How a nanobody meets a lone tyrosine on an acetyltransferase surface

The only tyrosine in this target's chain sits next to the very end, in a loop at the edge of the binding site. It offers a flat aromatic ring and a hydroxyl group, so a binder can press against it, hydrogen bond to it, or both. Beside it lies a greasy patch of leucine, isoleucine and alanine side chains, bordered by lysines and asparagines. The target is a maltose O-acetyltransferase domain protein from Lactobacillaceae, a member of a family that moves acetyl groups onto sugars. Every structure and every verdict on binding here is computed; nothing has been measured.

Target sequence: MTILNNVLIGMEKRGKRAGIPLIGSKVHIASGAVIVGKVKIGNNVLIAANSFVNFDVPDNSIVIGNKIIKNDKATDSYI

The binder is a nanobody, numbered here sequentially along its chain.

Starting nanobody: QVQLQESGGGLVQAGGSLRLSCAASGNVLSGNLNGWYRQAPGKEREFVAAIPRDDGTNYADSVKGRFTISRDNAKNTVYLQMNSLKPEDTAVYYCASLDYGYWGQGTQVTVSS

Backbone model:
Amino acid sequence: MTILNNVLIGMEKRGKRAGIPLIGSKVHIASGAVIVGKVKIGNNVLIAANSFVNFDVPDNSIVIGNKIIKNDKATDSYI
Amino acid sequence: QVQLQESGGGLVQAGGSLRLSCAASGNVLSGNLNGWYRQAPGKEREFVAAIPRDDGTNYADSVKGRFTISRDNAKNTVYLQMNSLKPEDTAVYYCASLDYGYWGQGTQVTVSS
Repeated sequence: MTILNNVLIGMEKRGKRAGIPLIGSKVHIASGAVIVGKVKIGNNVLIAANSFVNFDVPDNSIVIGNKIIKNDKATDSYI
Repeated sequence: QVQLQESGGGLVQAGGSLRLSCAASGNVLSGNLNGWYRQAPGKEREFVAAIPRDDGTNYADSVKGRFTISRDNAKNTVYLQMNSLKPEDTAVYYCASLDYGYWGQGTQVTVSS
């Protein structure tokens, strides 16, 4: 797992997403991304810079902002 | 040290076209996840387009069919071709290295009615 500068991975105290994130294997998290609450981040996931993630992310994905794009090679150049 | 520089912004009439360019020092755009965001006055910065290293391009719904992102690896440059421009496309447009989180200073695009 690679985490760049100014990344926040945090707990949520309230609501349906109360809890902490669970993060899979081969995950690259770019600068300024925020991942909060009880969410599952799958395997082979690139979270692009400044993304805000309070939702589950399936395996083999690129997250840009709040948009999920399927990509089987998401982390191949980064891990 | 990575520096991104946008160019090609300006004033254009509705229905017109502009081509934005993003150049980088070094080879940071070639073979990477790059994109364009924009920010209109009083609004949050919003996604416009992205070009992954090995997959097809992706666009915001508001620009599909009108905007095209492309990359010239030999020139280490990313482009945004903007056709059929509308006044609501008026914004500062930012180039980004989305896999690393590096942003340009932006270029103003103004579309007059």

In the starting model, the binder's third loop (CDR3) lies by the target's Tyr78, with Asp99 and Tyr100 both against that ring. Framework residues Tyr37 and Phe47 cover the target's Ile64, while the second loop (CDR2) reaches Lys67, Ile69, Lys73 and Ser77. This design is the first incumbent, and each variant is compared with the incumbent of its moment.

Let's talk about Asp99Gly and Gly101Leu, both in CDR3. Asp99 hydrogen bonds to the target's Tyr78, lies against its ring, and makes a backbone hydrogen bond to His28. Gly101 only brushes Ser31 and Ala49. Together the replacements are predicted to hurt binding badly, and the incumbent stays. The model no longer places the binder reliably, so there are no new contacts to read. Glycine has no side chain to offer Tyr78, which may contribute, but the pair cannot be separated.

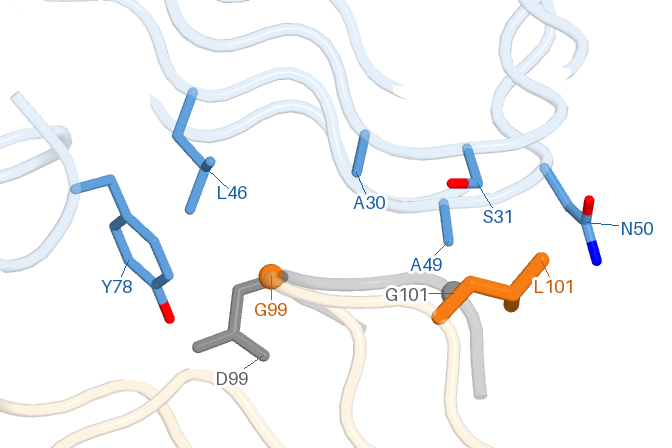
Asp99Gly and Gly101Leu, with the old side chains gray, the new ones orange and target residues including Ser31, Ala49 and Tyr78 blue. Dashes in these pictures mark polar contacts in a single prediction; only those that persist from model to model count as bonds in the text.

Leu33Tyr, in CDR1, comes with Asp55Leu, in CDR2. Leu33 lightly touches the target's Leu46, Ala48, Ile62, Ile64 and Tyr78; Asp55 has no lasting contact. The variant is worth a look, because it is predicted to impair binding severely. The incumbent is kept. No dependable pose emerges, but tyrosine is bulkier and more polar than leucine, which may suit this greasy pocket poorly.

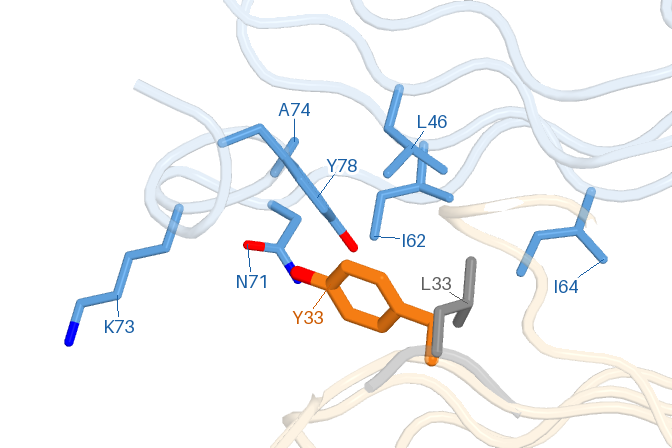
Leu33Tyr near the target's Leu46, Ile62, Ile64 and Tyr78.

The next variant changes the same two positions, as Leu33Glu and Asp55Gln. In the incumbent, Leu33 still grazes that cluster of greasy side chains and Tyr78, and Asp55 still touches nothing steadily. The pair is likely a major setback, by prediction, and is not carried forward. The pose is again unreliable. A negative charge facing leucine and isoleucine is a plausible cause, since burying charge among greasy groups is costly.

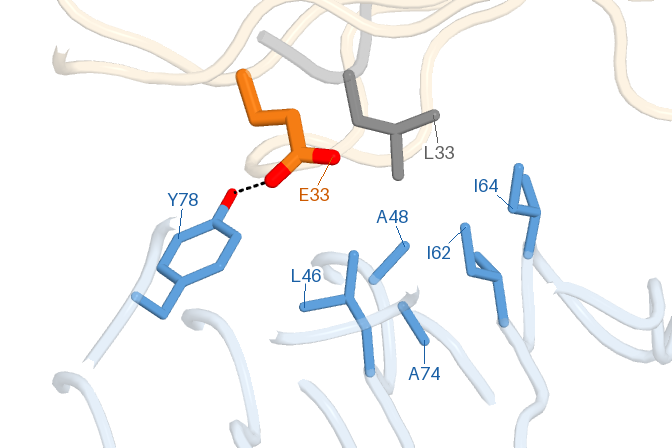
Leu33Glu near the target's Leu46, Ala48, Ile62, Ile64 and Tyr78.

Now Pro52Leu, a single replacement in CDR2, where Pro52 does little more than graze the target's Asn71. With leucine there, the binder is predicted to bind the target more readily, and this variant becomes the incumbent. Leu52 now rests on Ile69, a match of greasy with greasy that may explain the gain. It comes despite losses nearby: Asn58 and the backbone of Tyr59 give up their hydrogen bonds to Lys67. Arg53 shifts from Ser77 to Tyr78, and Tyr100 gains a backbone-to-backbone hydrogen bond with Ser31.

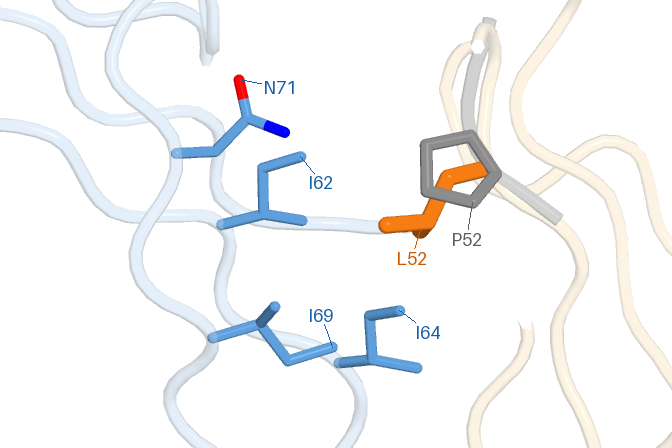
Pro52Leu near the target's Ile62, Ile64, Ile69 and Asn71.

Let's talk about Gly101Arg. Gly101 makes only slight contact with the target's Ser31 and Ala49. The prediction is that arginine here hurts binding badly, so the incumbent stays. Arg101 makes faint contact with Leu4 and Tyr78, while its neighbor Tyr100 loses both its packing against Leu4 and its backbone-to-backbone bond with Ser31. A long, charged side chain where there was none probably disturbs the loop.

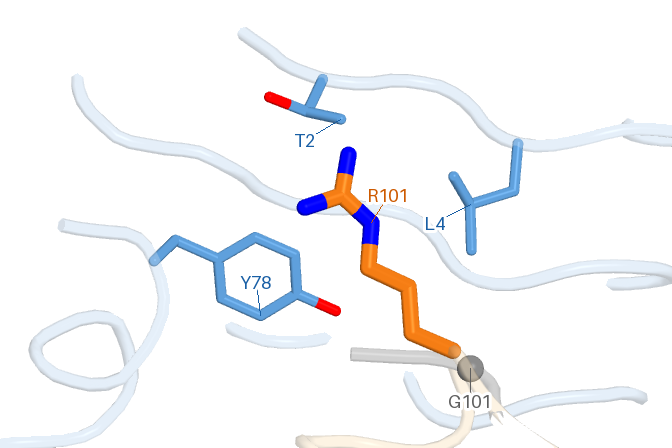
Gly101Arg near the target's Thr2, Leu4 and Tyr78, with the old binder laid onto the new pose.

Asp99His and Gly101Ala come together. Asp99 bonds to Tyr78 through its side chain and to His28 through its backbone, and Gly101 lightly meets Ser31 and Ala49. This variant is worth a look, because it is predicted to impair binding heavily; the incumbent holds. His99 does press on Leu4 and Tyr78 and bonds to Ser31 through its backbone, but the bond to His28 is gone, and Tyr100 loses its contact with Leu4. Several other contacts are gained, so the contacts alone don't explain so large a drop.

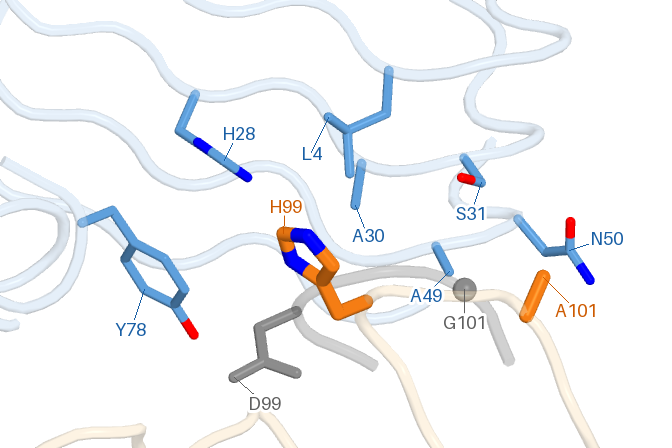
Asp99His and Gly101Ala near the target's Leu4, His28, Ser31, Ala49 and Tyr78.

Two CDR2 replacements follow, Arg53Phe and Asn58His. Arg53 hydrogen bonds to the target's Ser77 and leans on Tyr78; Asn58 sits against Ile69. The pair is likely an improvement, according to the prediction, and becomes the incumbent. Phe53 now covers Ile62, Asn71 and Ala74, and His58 stays on Ile69. Trading a charged side chain for a greasy one beside isoleucine and alanine is a reasonable explanation, though neither replacement is tested alone.

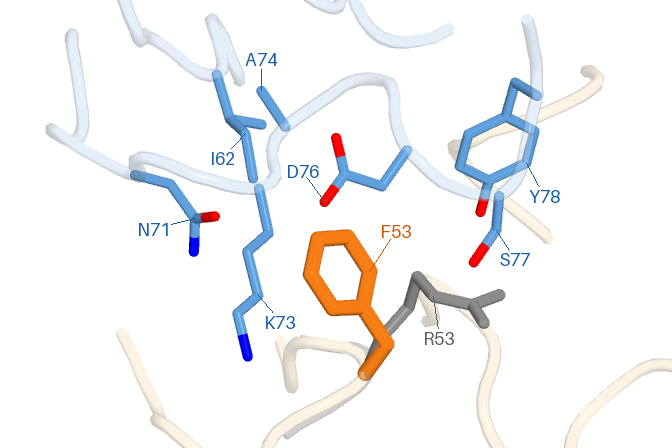
Arg53Phe near the target's Ile62, Asn71, Ala74, Ser77 and Tyr78.

Asp99Ala removes the acidic group that bonds to the target's Tyr78 and leaves just a methyl. With alanine in place, the binder is predicted to bind the target about as before, so the incumbent is not replaced. Ala99 keeps the backbone bond to His28 and still touches Tyr78. Asn32, in CDR1, now hydrogen bonds to Tyr78, which may make up for the bond that aspartate gave.

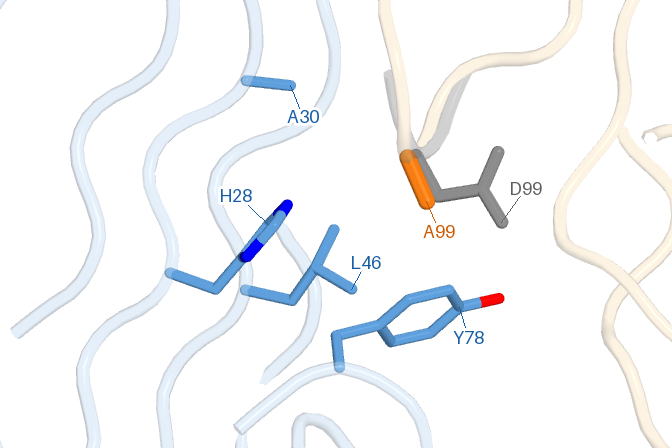
Asp99Ala near the target's His28, Ala30, Leu46 and Tyr78.

Let's talk about Leu33Phe and Tyr100Ile. Leu33 has light contacts with the greasy patch, while Tyr100 packs against the target's Leu4 and Tyr78 and bonds to Ser31 through its backbone. The two together are predicted to hurt binding, and the incumbent remains. Phe33 settles firmly on Leu46, Ala48, Ile62 and Ile64. Ile100 keeps Leu4 and the Ser31 bonds but loses Tyr78, perhaps because it has no aromatic ring to set against the tyrosine.

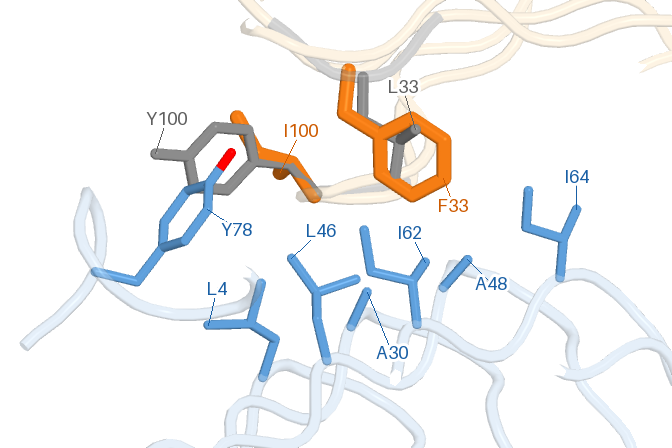
Tyr100Ile and Leu33Phe near the target's Leu4, Leu46, Ile62, Ile64 and Tyr78.

Leu98Ser and Asp99Phe change two neighbors in CDR3. Leu98 shares a backbone-to-backbone hydrogen bond with the target's Ala49, and Asp99 holds Tyr78 and His28. The variant is worth a look, because it is predicted to impair binding drastically, leaving the incumbent in place. The model gives no trustworthy placement. Phenylalanine is much larger than aspartate and may not fit, but serine's part in the loss is unknown.

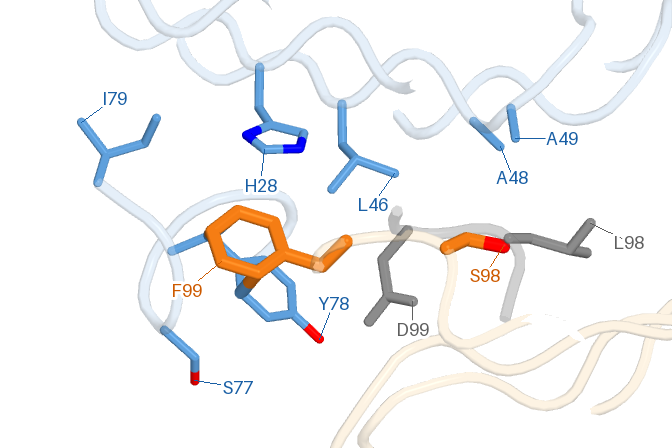
Asp99Phe and Leu98Ser near the target's His28, Leu46, Ala48, Ala49 and Tyr78.

Gly56Arg sits in CDR2 at a position with no steady contact with the target. It is likely a wash, the prediction says, and the incumbent continues unchanged. Arg56 only skims Lys70 and Asn71. Arginine and lysine are both positively charged, so there is little attraction to expect.

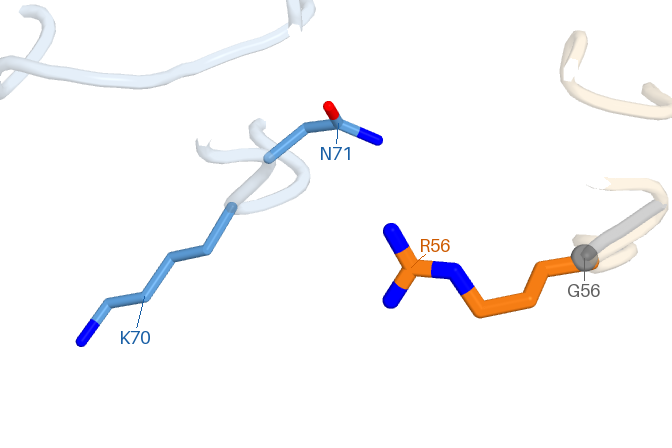
Gly56Arg near the target's Lys70 and Asn71.

Leu33Met is paired with Asp54His. Leu33 rests lightly on the greasy patch and Tyr78, and Asp54 just reaches the target's Asn71. With both replacements, the binder is predicted to bind the target far less readily, and the incumbent stands. No pose is firm enough to interpret. Methionine is greasy too, so polarity at position 33 is no explanation, and the cause stays open.

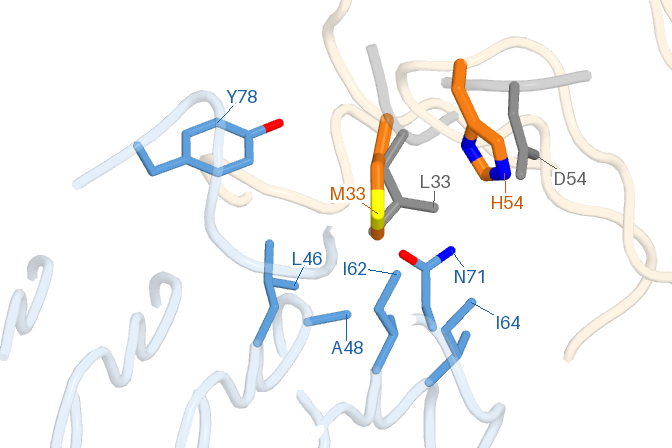
Leu33Met and Asp54His near the target's Leu46, Ile62, Ile64, Asn71 and Tyr78.

Let's talk about Leu52Trp and His58Ser. In the incumbent, Leu52 covers the target's Ile62 and His58 covers Ile69. Changing both is predicted to hurt binding greatly, so neither is kept. The model loses its grip on where the binder sits. Tryptophan may be too large for the space leucine fills, and serine offers less surface to Ile69 than histidine does; the two effects can't be told apart.

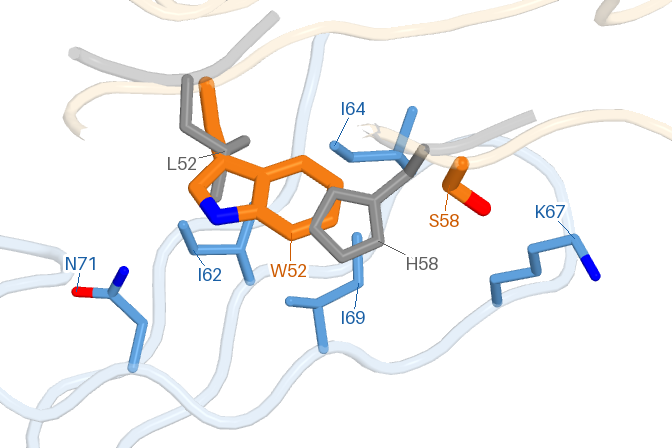
Leu52Trp and His58Ser near the target's Ile62, Ile64, Lys67, Ile69 and Asn71.

Phe53Met is joined by Asp99Ala. Phe53 lies on the target's Ile62, Asn71 and Ala74, and Asp99 has its bonds to Tyr78 and His28. The variant is worth a look, because it is predicted to improve binding, and it becomes the incumbent. Met53 touches Ala74 and Tyr78, Ala99 keeps its backbone bond to His28, and Asn32 and the backbone of Leu33 both bond to Tyr78. Asp99Ala alone made little difference on this same background, so methionine, flexible and greasy, probably matters here, either by itself or in combination.

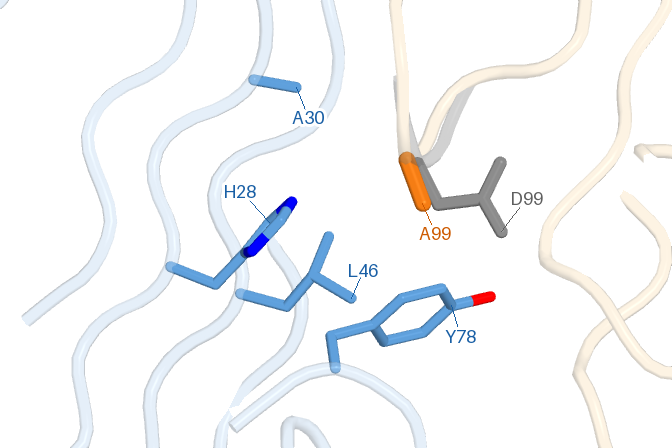
Asp99Ala near the target's His28, Ala30, Leu46 and Tyr78.

Leu52Met and Gly101Asp are next. Leu52 packs against the target's Ile62, and Gly101 has its usual slight contact with Ser31 and Ala49. The pair is likely a severe setback in the prediction, and the incumbent stays. Met52 reaches both Ile62 and Ile69, and Asp101 even hydrogen bonds to Asn50. Yet Tyr100 loses its backbone bonds with Ser31, so the added side chain at 101 may be disturbing the loop.

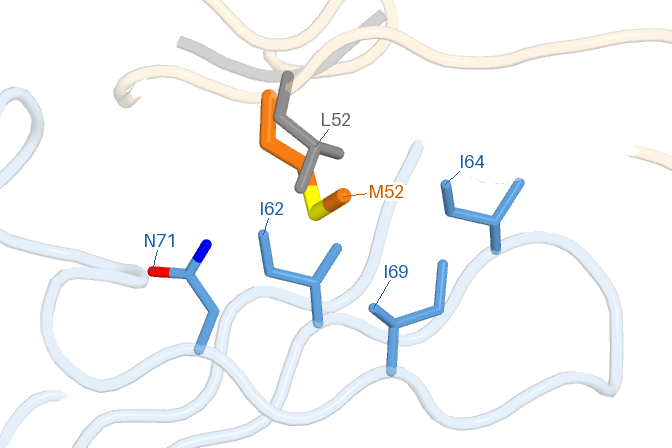
Leu52Met near the target's Ile62, Ile64, Ile69 and Asn71.

Leu33Arg stands alone. Leu33 now packs on the target's Leu46 and Ile62, and its backbone bonds to Tyr78. With arginine there, the binder is predicted to bind the target much less readily; the incumbent is unchanged. Arg33 finds hydrogen bonds to the target's backbone at Lys73, Ala74 and Asp76, but Met53 leaves Ala74 and Tyr100 loses a bond with Ser31. Placing a charge by greasy side chains probably costs more than the new bonds return.

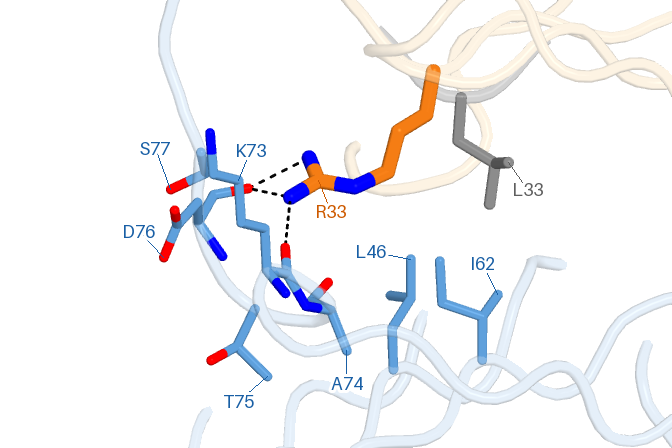
Leu33Arg near the target's Leu46, Ile62, Lys73, Ala74 and Asp76.

Let's talk about Asn32Lys and Tyr100Ser. Asn32 hydrogen bonds to the target's Tyr78 and packs against it; Tyr100 lies on the same ring and bonds to Ser31 through its backbone. The pair is predicted to hurt binding, and the incumbent is retained. Lys32 still touches Tyr78 but without the hydrogen bond, and Ser100 keeps only one backbone bond to Ser31. Serine is too small to replace tyrosine's broad contact, a likely part of the loss.

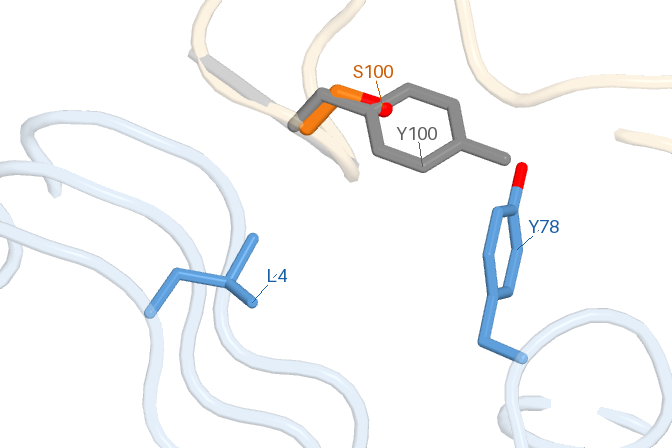
Tyr100Ser near the target's Leu4 and Tyr78.

Asn32Leu and Tyr100Gln alter the same two residues, whose shared partner is the target's Tyr78. This variant is worth a look, because it is predicted to impair binding strongly, so the incumbent survives. Leu32 packs on Tyr78 but can't hydrogen bond through its side chain, and Gln100 no longer touches the ring. The loss of an aromatic partner for Tyr78 is a plausible factor.

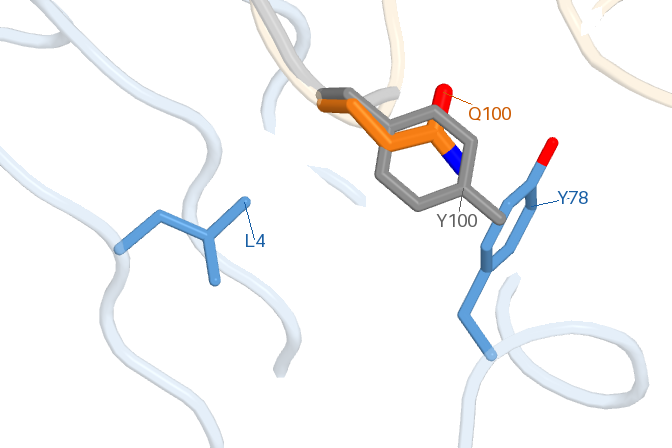
Tyr100Gln near the target's Leu4 and Tyr78.

Leu98Met is a single replacement at the residue whose backbone pairs with the target's Ala49. It is likely a setback, by prediction, and the incumbent stays. Met98 keeps that bond and adds contacts with Ala48 and Ile64, but Phe47 leaves Lys67 and Tyr100 loses its backbone-to-backbone bond with Ser31. The longer side chain may push its neighbors out of place.

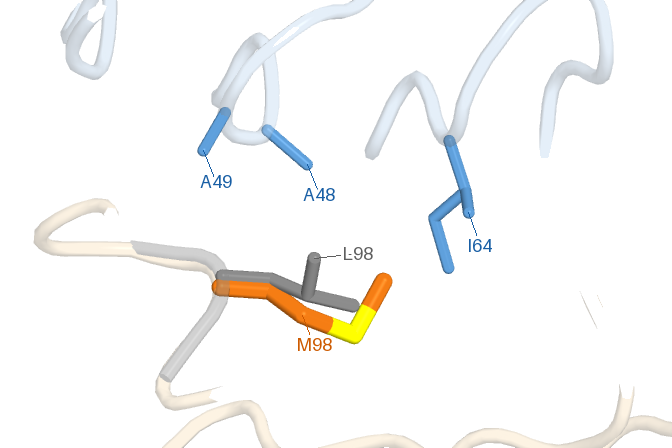
Leu98Met near the target's Ala48, Ala49 and Ile64.

The overall best is therefore the variant that brought in Phe53Met and Asp99Ala, on top of Pro52Leu and Asn58His. It is predicted to bind far better than the starting nanobody, with moderate confidence in the modelled interface.

Final nanobody: QVQLQESGGGLVQAGGSLRLSCAASGNVLSGNLNGWYRQAPGKEREFVAAILMDDGTHYADSVKGRFTISRDNAKNTVYLQMNSLKPEDTAVYYCASLAYGYWGQGTQVTVSS

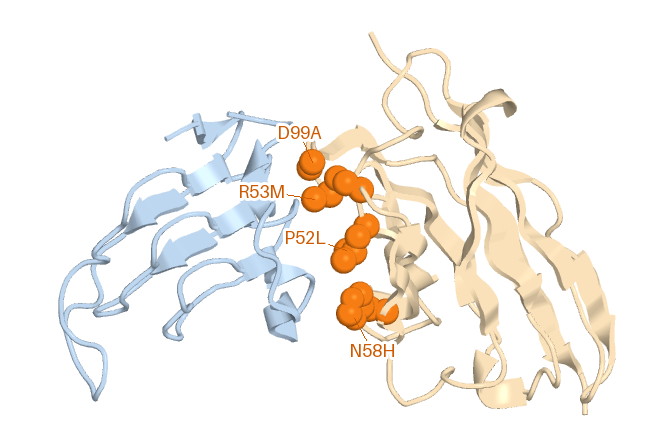
The whole final complex, with the target pale blue, the binder pale orange and the side chains that differ from the start shown as orange spheres.

What does this target want from a binder? The predictions favor an aromatic residue at 100, lying on the target's Tyr78 while its backbone bonds to Ser31; isoleucine, serine and glutamine all lose that ring and do worse, though each came with a second replacement. Asn32 adds a hydrogen bond to Tyr78 and looks worth keeping, although it was never changed alone. At 99, alanine is enough, since the backbone bond to His28 survives; glycine, histidine and phenylalanine fared badly, but only in pairs.

On the greasy side, the predictions favor leucine at 33, against Leu46 and Ile62. Arginine fails there by itself, and no other replacement tried there helped, though those were all paired. Leucine at 52 suits Ile62 and Ile69 better than proline, and a greasy side chain at 53, with methionine the best so far, suits Ala74 and the edge of Tyr78. Histidine at 58 is a reasonable partner for Ile69, with its own share unproven.

Two places call for restraint. Leucine at 98 is preferred even over methionine, and glycine at 101 is best left alone: arginine there is damaging on its own, and every pair that changed it did badly. More contacts did not always mean better predicted binding, so a new side chain should also leave the CDR3 backbone bonds to Ser31, Ala49 and His28 undisturbed.